Interviewer: The target is FlgN protein from Planctomycetota: MSTQIDDALIELTCQLRNQYQELNEIVDQMLQESHFTVDQLSERIKGIKELESRLAPLRDDFRASNSVAPSVIRDPTDETIELVKNLLPKLAQLEKSTVEAANRLFPKIQESVRAVQMQRAYGSRSSSR

The starting minibinder is: QWDRWFEKIARKAFKRLSKLYKKLMKKYPGNPEAQRLLKFLIQIVEFMIEFFEFVIREEEEEEEEEEEEEEAKKKRRRYEEEEEEEEE

The predicted pose of the binder on its target:
């Protein structure tokens, strides 16, 4: 029929869009809650890596035969672009939360060691526990 | 509307996350959950960069084809004008 939009290229392009949608949902839950484990994120990353490795040769073959992406490829690619654009600020927020948690753990440990060594001079109630 | 601006932001995020990961591995070796999370964030941003590189290459190829078509049209018009002048 046409110069041969491979059905696998179409299917995997749509699956990639779906994987980025799931990734957005996982990150949203991680930002709102803290019960998701890094393992769920790792599983989604593996899925995307697998799809991209399968897509690479199909995209190369398509590009060698065609110069312009038809709508069956372009539309899910555009949706993926929007999902990726939405994801980047969420990843920035996760980075901040991760750094803040790391800083809280280590400064608090150091303060406890200092408090034992120095003895609070007054047993101050400045911390409002 | 995909644009190169967003790819630049993603590349900056990749460099920032990678630098932060290296610092965390050195300063806080006892916080493996934070280190693992940052490693995965770096991988995600790397995939986003690869995806945008694909999109940019596709757009550049479309632009090159449009330029070649416009050049071919200009050559055809110029050739037709030269033929008319020679007949005179």
């Amino acid at each position: 029929m046409s110069t041969q939009i491979d059905d696998a290229l179409i299917e995997l392009t749509c699956q990639l869009r779906n994987q980025y949608q799931e990734l957005n949902e996982i990150v949203d839950q991680m930002l709102q809650e803290s019960h998701f484990t890094v393992d769920q994120l790792s599983e989604r990353i593996k899925g995307i890596k697998e799809l991209e490795s399968r897509l690479a040769p199909l995209r190369d073959d398509f590009r060698a035969s065609n110069s312009v992406a038809p709508s069956v490829i372009r539309d899910p690619t555009d949706e993926t672009i929007e999902l990726v654009k939405n994801l980047l600020p969420k990843l920035a927020q996760l980075e901040k939360s991760t750094v803040e948690a790391a800083n809280r753990l280590f400064p608090k440990i150091q303060e406890s060691v200092r408090a034992v060594q120095m003895q609070r001079a007054y047993g101050s109630r400045s911390s409002s526990r | 509307q995909w644009d190169r601006w967003f790819e630049k932001i993603a590349r900056k995020a990749f460099k920032r996350l990678s630098k932060l990961y290296k610092k965390l591995m050195k300063k806080y070796p006892g916080n493996p959950e934070a280190q693992r999370l940052l490693k995965f964030l770096i991988q995600i941003v790397e995939f986003m960069i690869e995806f945008f590189e694909f999109v940019i290459r596709e757009e550049e190829e479309e632009e090159e084809e449009e330029e070649e078509e416009e050049e071919a049209k200009k050559k055809r018009r110029r050739y037709e004008e030269e033929e008319e002048e020679e007949e005179e």

Designer: The structures and binding effects described here, however plausible, are predictions rather than measurements.

Interviewer: Take the binder mutations F6L+Y28H+E33K. F6 rests on target V84, K85 and L88, Y28 meets F106, and E33 grazes V38. What happens?

Designer: The variant ranks lower than the start. It cannot be placed reliably on the target, so lost aromatic packing is only a possible cause.

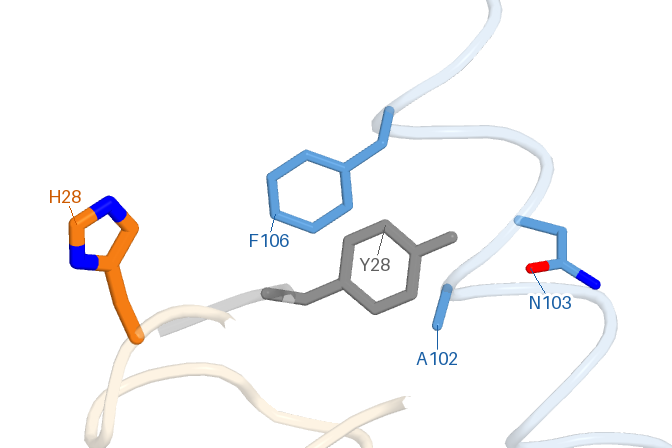
Y28H overlaid on the earlier pose, with the old side chain gray, the new orange, and target A102, N103 and F106 blue. Each close-up shows one of several predicted models, with close polar atoms joined by dashes; the discussion ignores those that don't recur across predictions.

Interviewer: What about F47L+E50K+F54W? F47 contacts target I45, I48 and K49, E50 lies near E52, and F54 meets R59.

Designer: It ranks far higher and becomes the running best. L47 keeps target I48 and K49, K50 has no lasting contact, and W54 adds T77. Removing repulsion between glutamates and enlarging the ring may both help.

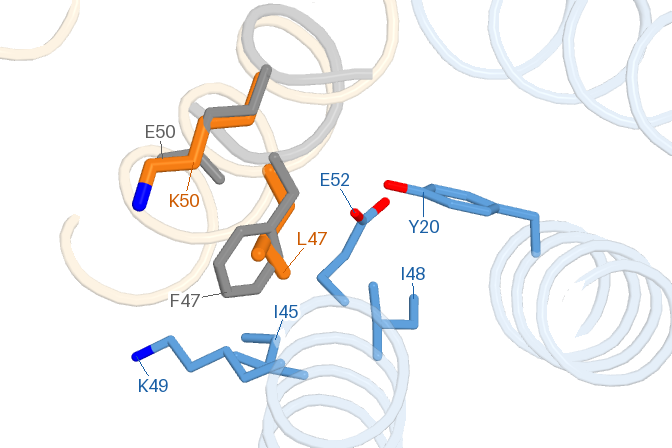
F47L+E50K beside target I45, I48, K49 and E52.

Interviewer: And K23R+L24A+Q43R+E62K? K23 and L24 engage target E95, Q43 touches I45, and E62 skims residues 67–69.

Designer: The ranking hardly moves, so the running best stays. Of these, only R43 holds a contact, still with target I45, suggesting the others are dispensable.

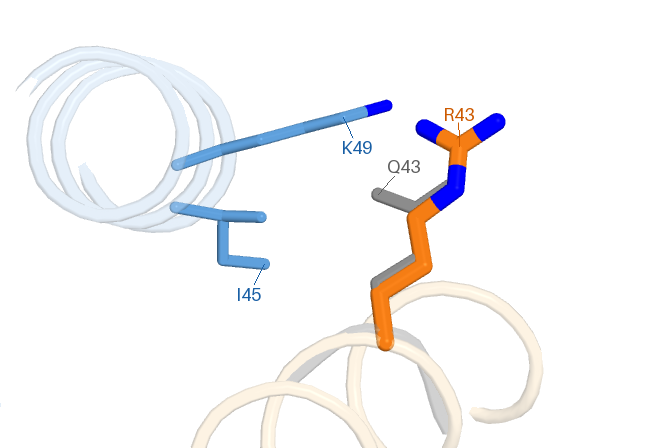
Q43R near target I45 and K49.

Interviewer: How does Q1E+L41I+I44L fare? Q1 brushes target R74, binder L41 meets L94 and E95, and I44 sits among target L23, L41, I45 and L91.

Designer: It ranks lower. All three keep their partners, so the contacts don't explain the drop.

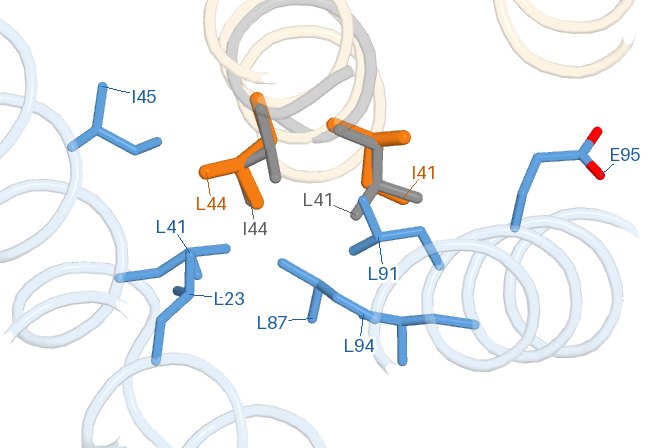
L41I+I44L among target L23, L41, I45, L91, L94 and E95.

Interviewer: Consider P29F+R36I+L37D. P29 touches target A102, R36 meets V38 and forms a salt bridge with D39, and L37 rests on T98.

Designer: That ranks far lower, with no dependable binding geometry. Losing the salt bridge and putting a charge at a packing position are both plausible causes.

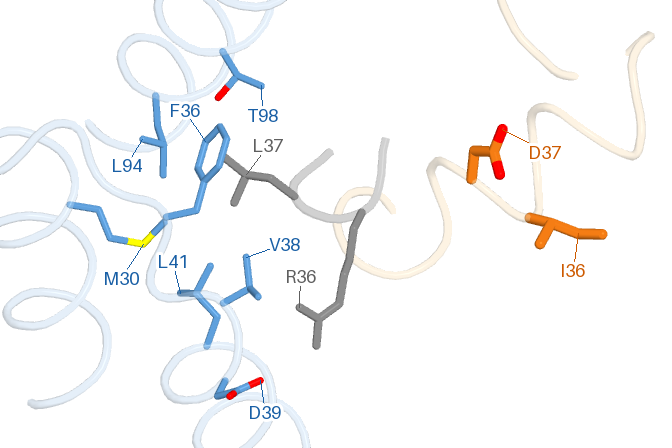
R36I+L37D overlaid on the earlier pose, near target M30, V38, D39, L94 and T98.

Interviewer: What of K27R+V45I+L47K? K27 pairs with target E95, V45 grazes L91, and L47 lies against I48 and K49.

Designer: The variant ranks far lower, and the binder shifts. R27 loses the salt bridge, binder I45 packs against target L91, and K47 keeps its neighbours. Lysine beside target K49 may be repelled, though that mutation isn't isolated.

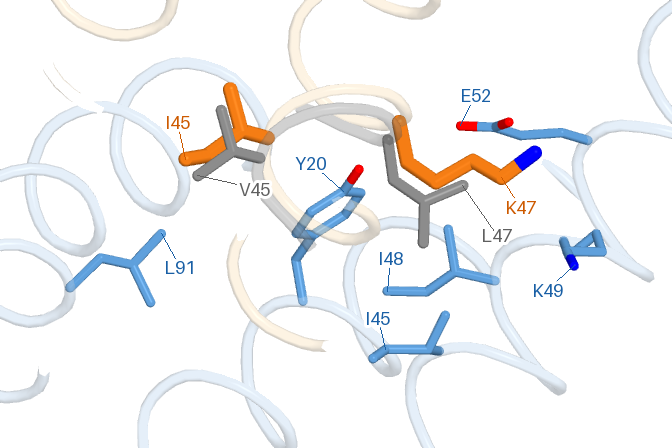
V45I+L47K with target I48, K49 and L91.

Interviewer: And L17I+K23E+R57E? L17 touches target L88, K23 pairs with E95, and R57 lies against the similarly charged R63.

Designer: It ranks about level and isn't kept. E57 forms a salt bridge with target R63 and I17 meets E95, but E23 loses its pairing. Gains and losses may cancel.

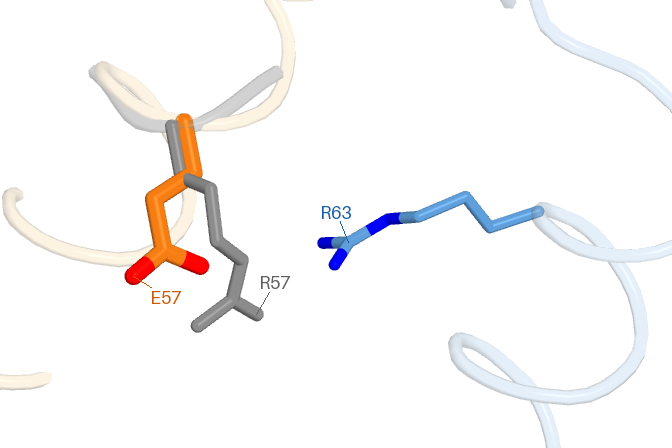
R57E beside target R63.

Interviewer: How about R16K+L17F+L20T+E62F? R16 and L17 contact target L88, L20 skims L88 and L91, and E62 brushes residues 67–69.

Designer: This ranks higher and is the new running best. K16 forms a salt bridge with target E95, T20 hydrogen-bonds to it, and F17 covers L91, A92 and E95. F62 has no steady partner, while binder Y28 gains target A102 and N103. The combined polar contacts and packing probably help.

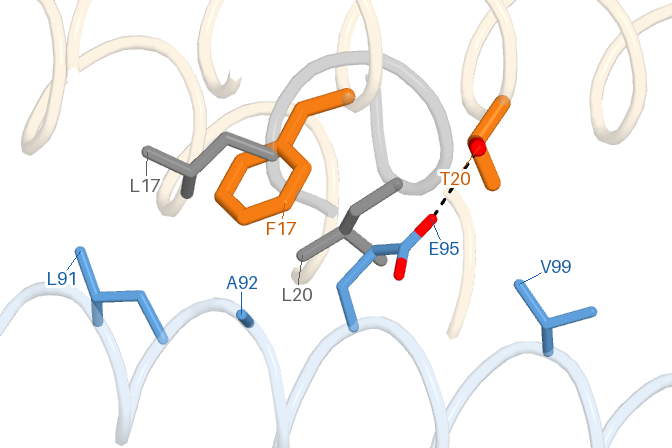
L17F+L20T near target L91, A92, E95 and V99, with the old binder overlaid on the new pose.

Interviewer: Take K16E+Y28L+Q43Y+E60S. K16 pairs with target E95, Y28 contacts A102, N103 and F106, Q43 meets I45, and E60 has no partner.

Designer: It ranks lower. E16 loses the salt bridge, and L28 retains only target F106, giving up a hydrogen bond to N103. Those losses seem to outweigh Y43's new hydrogen bond to target K49.

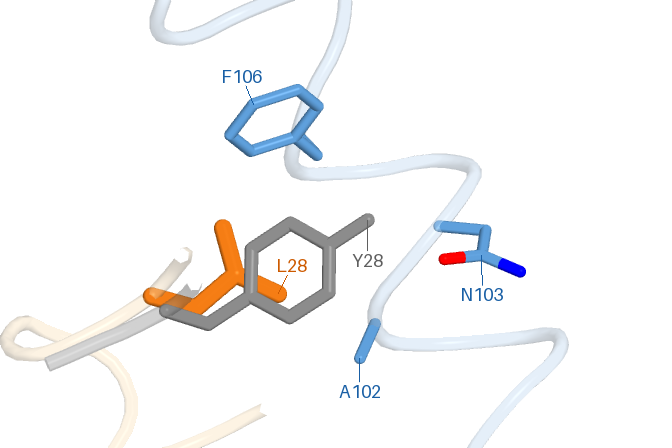
Y28L beside target A102, N103 and F106.

Interviewer: What about F17K+F40Y+F52W? F17 covers target L91, A92 and E95; F40 meets target V38, L41, S42 and I45; F52 touches I81, V84 and K85.

Designer: The result ranks lower. Y40 adds a hydrogen bond to target S42, and W52 keeps its partners. K17 takes over binder K16's salt bridge, and binder F6 loses target V84 and L88. The new polar contacts probably cannot replace the lost hydrophobic packing.

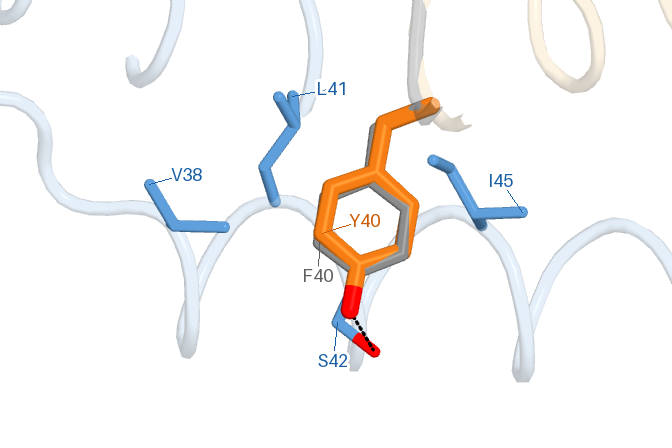
F40Y among target V38, L41, S42 and I45.

Interviewer: And L24F alone? L24 only just reaches target A102.

Designer: It ranks higher and becomes the running best. F24 packs against target V99 and A102, and binder M48 gains L91. The larger ring likely fills space that leucine leaves open.

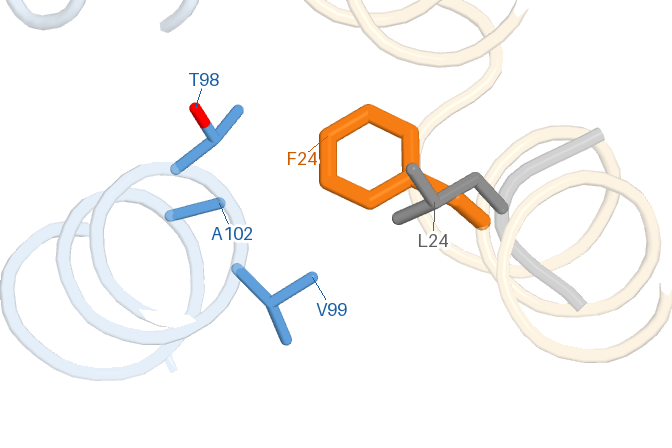
L24F near target T98, V99 and A102.

Interviewer: What does I44M do? I44 now touches target L23, I45 and L91.

Designer: The ranking is essentially unchanged, and isoleucine stays. Methionine keeps those contacts and adds target L41, so the flexible chain apparently fits without improving matters.

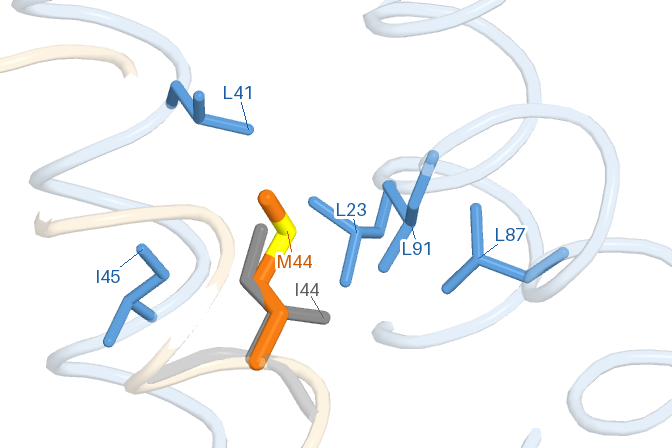
I44M among target L23, L41, I45 and L91.

Interviewer: Consider D3W+A13L+F24M+F62V. D3 pairs with target K85, A13 grazes L88, F24 covers V99 and A102, and F62 has no partner.

Designer: That ranks far lower. W3 loses the salt bridge, L13 presses on target L88 and A92, M24 keeps its neighbours, and V62 stays free. The lost charge pair, crowding at position 13 or the missing ring at 24 could each contribute.

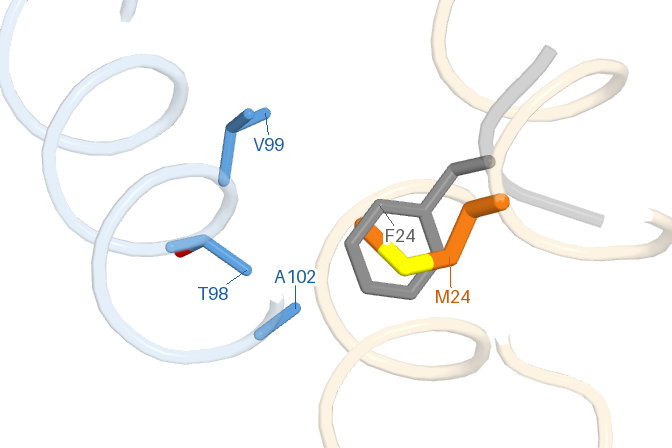
F24M near target T98, V99 and A102.

Interviewer: And K27A+M48I+E87I? K27 brushes target N103, M48 spans V84, L87, L88 and L91, and binder E87 makes no steady contact.

Designer: It ranks about the same and isn't adopted. Binder I48 keeps only target V84, and the other two have no partners. The contacts don't explain why losing that packing costs so little.

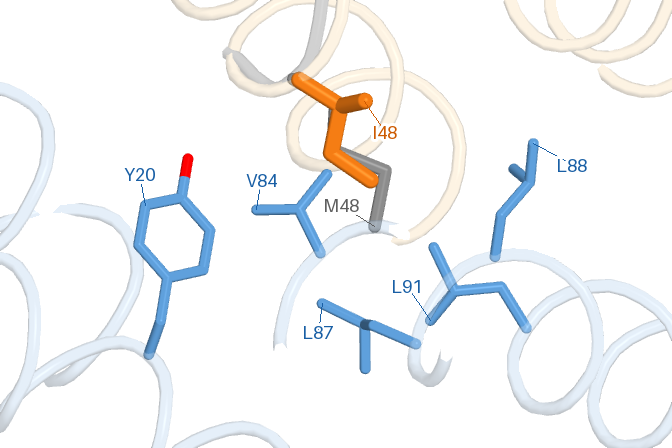
M48I with target V84, L87, L88 and L91.

Interviewer: How about F40L+E87I+E88A? F40 sits on target V38, L41, S42 and I45, while neither glutamate holds a contact.

Designer: There is little change in rank, and the running best stands. L40 keeps all but target V38, suggesting a smaller hydrophobic side chain can serve here.

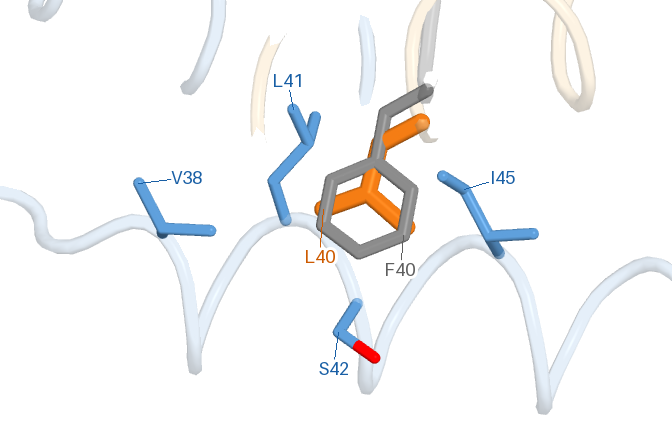
F40L among target V38, L41, S42 and I45.

Interviewer: What about L47H? L47 lies against target I45, I48 and K49.

Designer: It roughly ties, so leucine remains. H47 gives up target I45 but hydrogen-bonds to E52, perhaps an even trade.

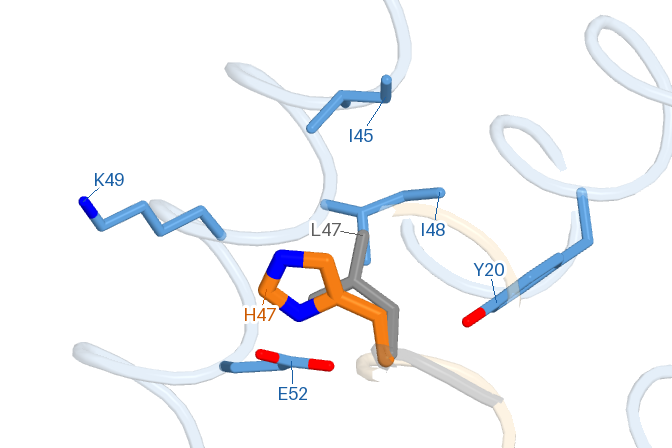
L47H beside target I45, I48, K49 and E52.

Interviewer: Which design is best overall?

Designer: The one carrying F47L+E50K+F54W, R16K+L17F+L20T+E62F and L24F. It ranks far higher than the start, with a confidently predicted interface.

Its sequence is: QWDRWFEKIARKAFKKFSKTYKKFMKKYPGNPEAQRLLKFLIQIVELMIKFFEWVIREEEEFEEEEEEEEEAKKKRRRYEEEEEEEEE

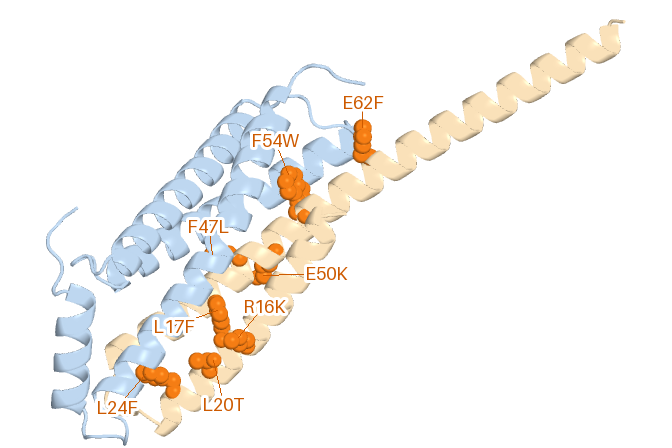
The final complex, with the target pale blue, the binder pale orange and side chains changed from the start as orange spheres.

Interviewer: What does this target want from a binder?

Designer: The predictions favor a long hydrophobic face across two helices. On the binder's first helix, aromatic F6, F17 and F24 cover the target from V84 to A102, with F24 the only gain shown in isolation. In the binder's loop, Y28 offers both a ring and hydrogen bonding around target N103. On the second helix, binder L37, L38, F40, L41, I44, L47, M48, F51, F52 and W54 supply the packing. There is some latitude: leucine at 40, methionine at 44, histidine at 47 and isoleucine at 48 are tolerated.

Around that face, the models favor complementary polar groups: binder D3 for target K85, K16 and T20 for E95, R36 for D39, and E58 and E61 for R63.

They suggest avoiding acids at binder positions 16, 37 and 50, lysine at 17 or 47, loss of tyrosine at 28, and added bulk at 3 or 13. Each warning comes from combined mutations, so none is established alone.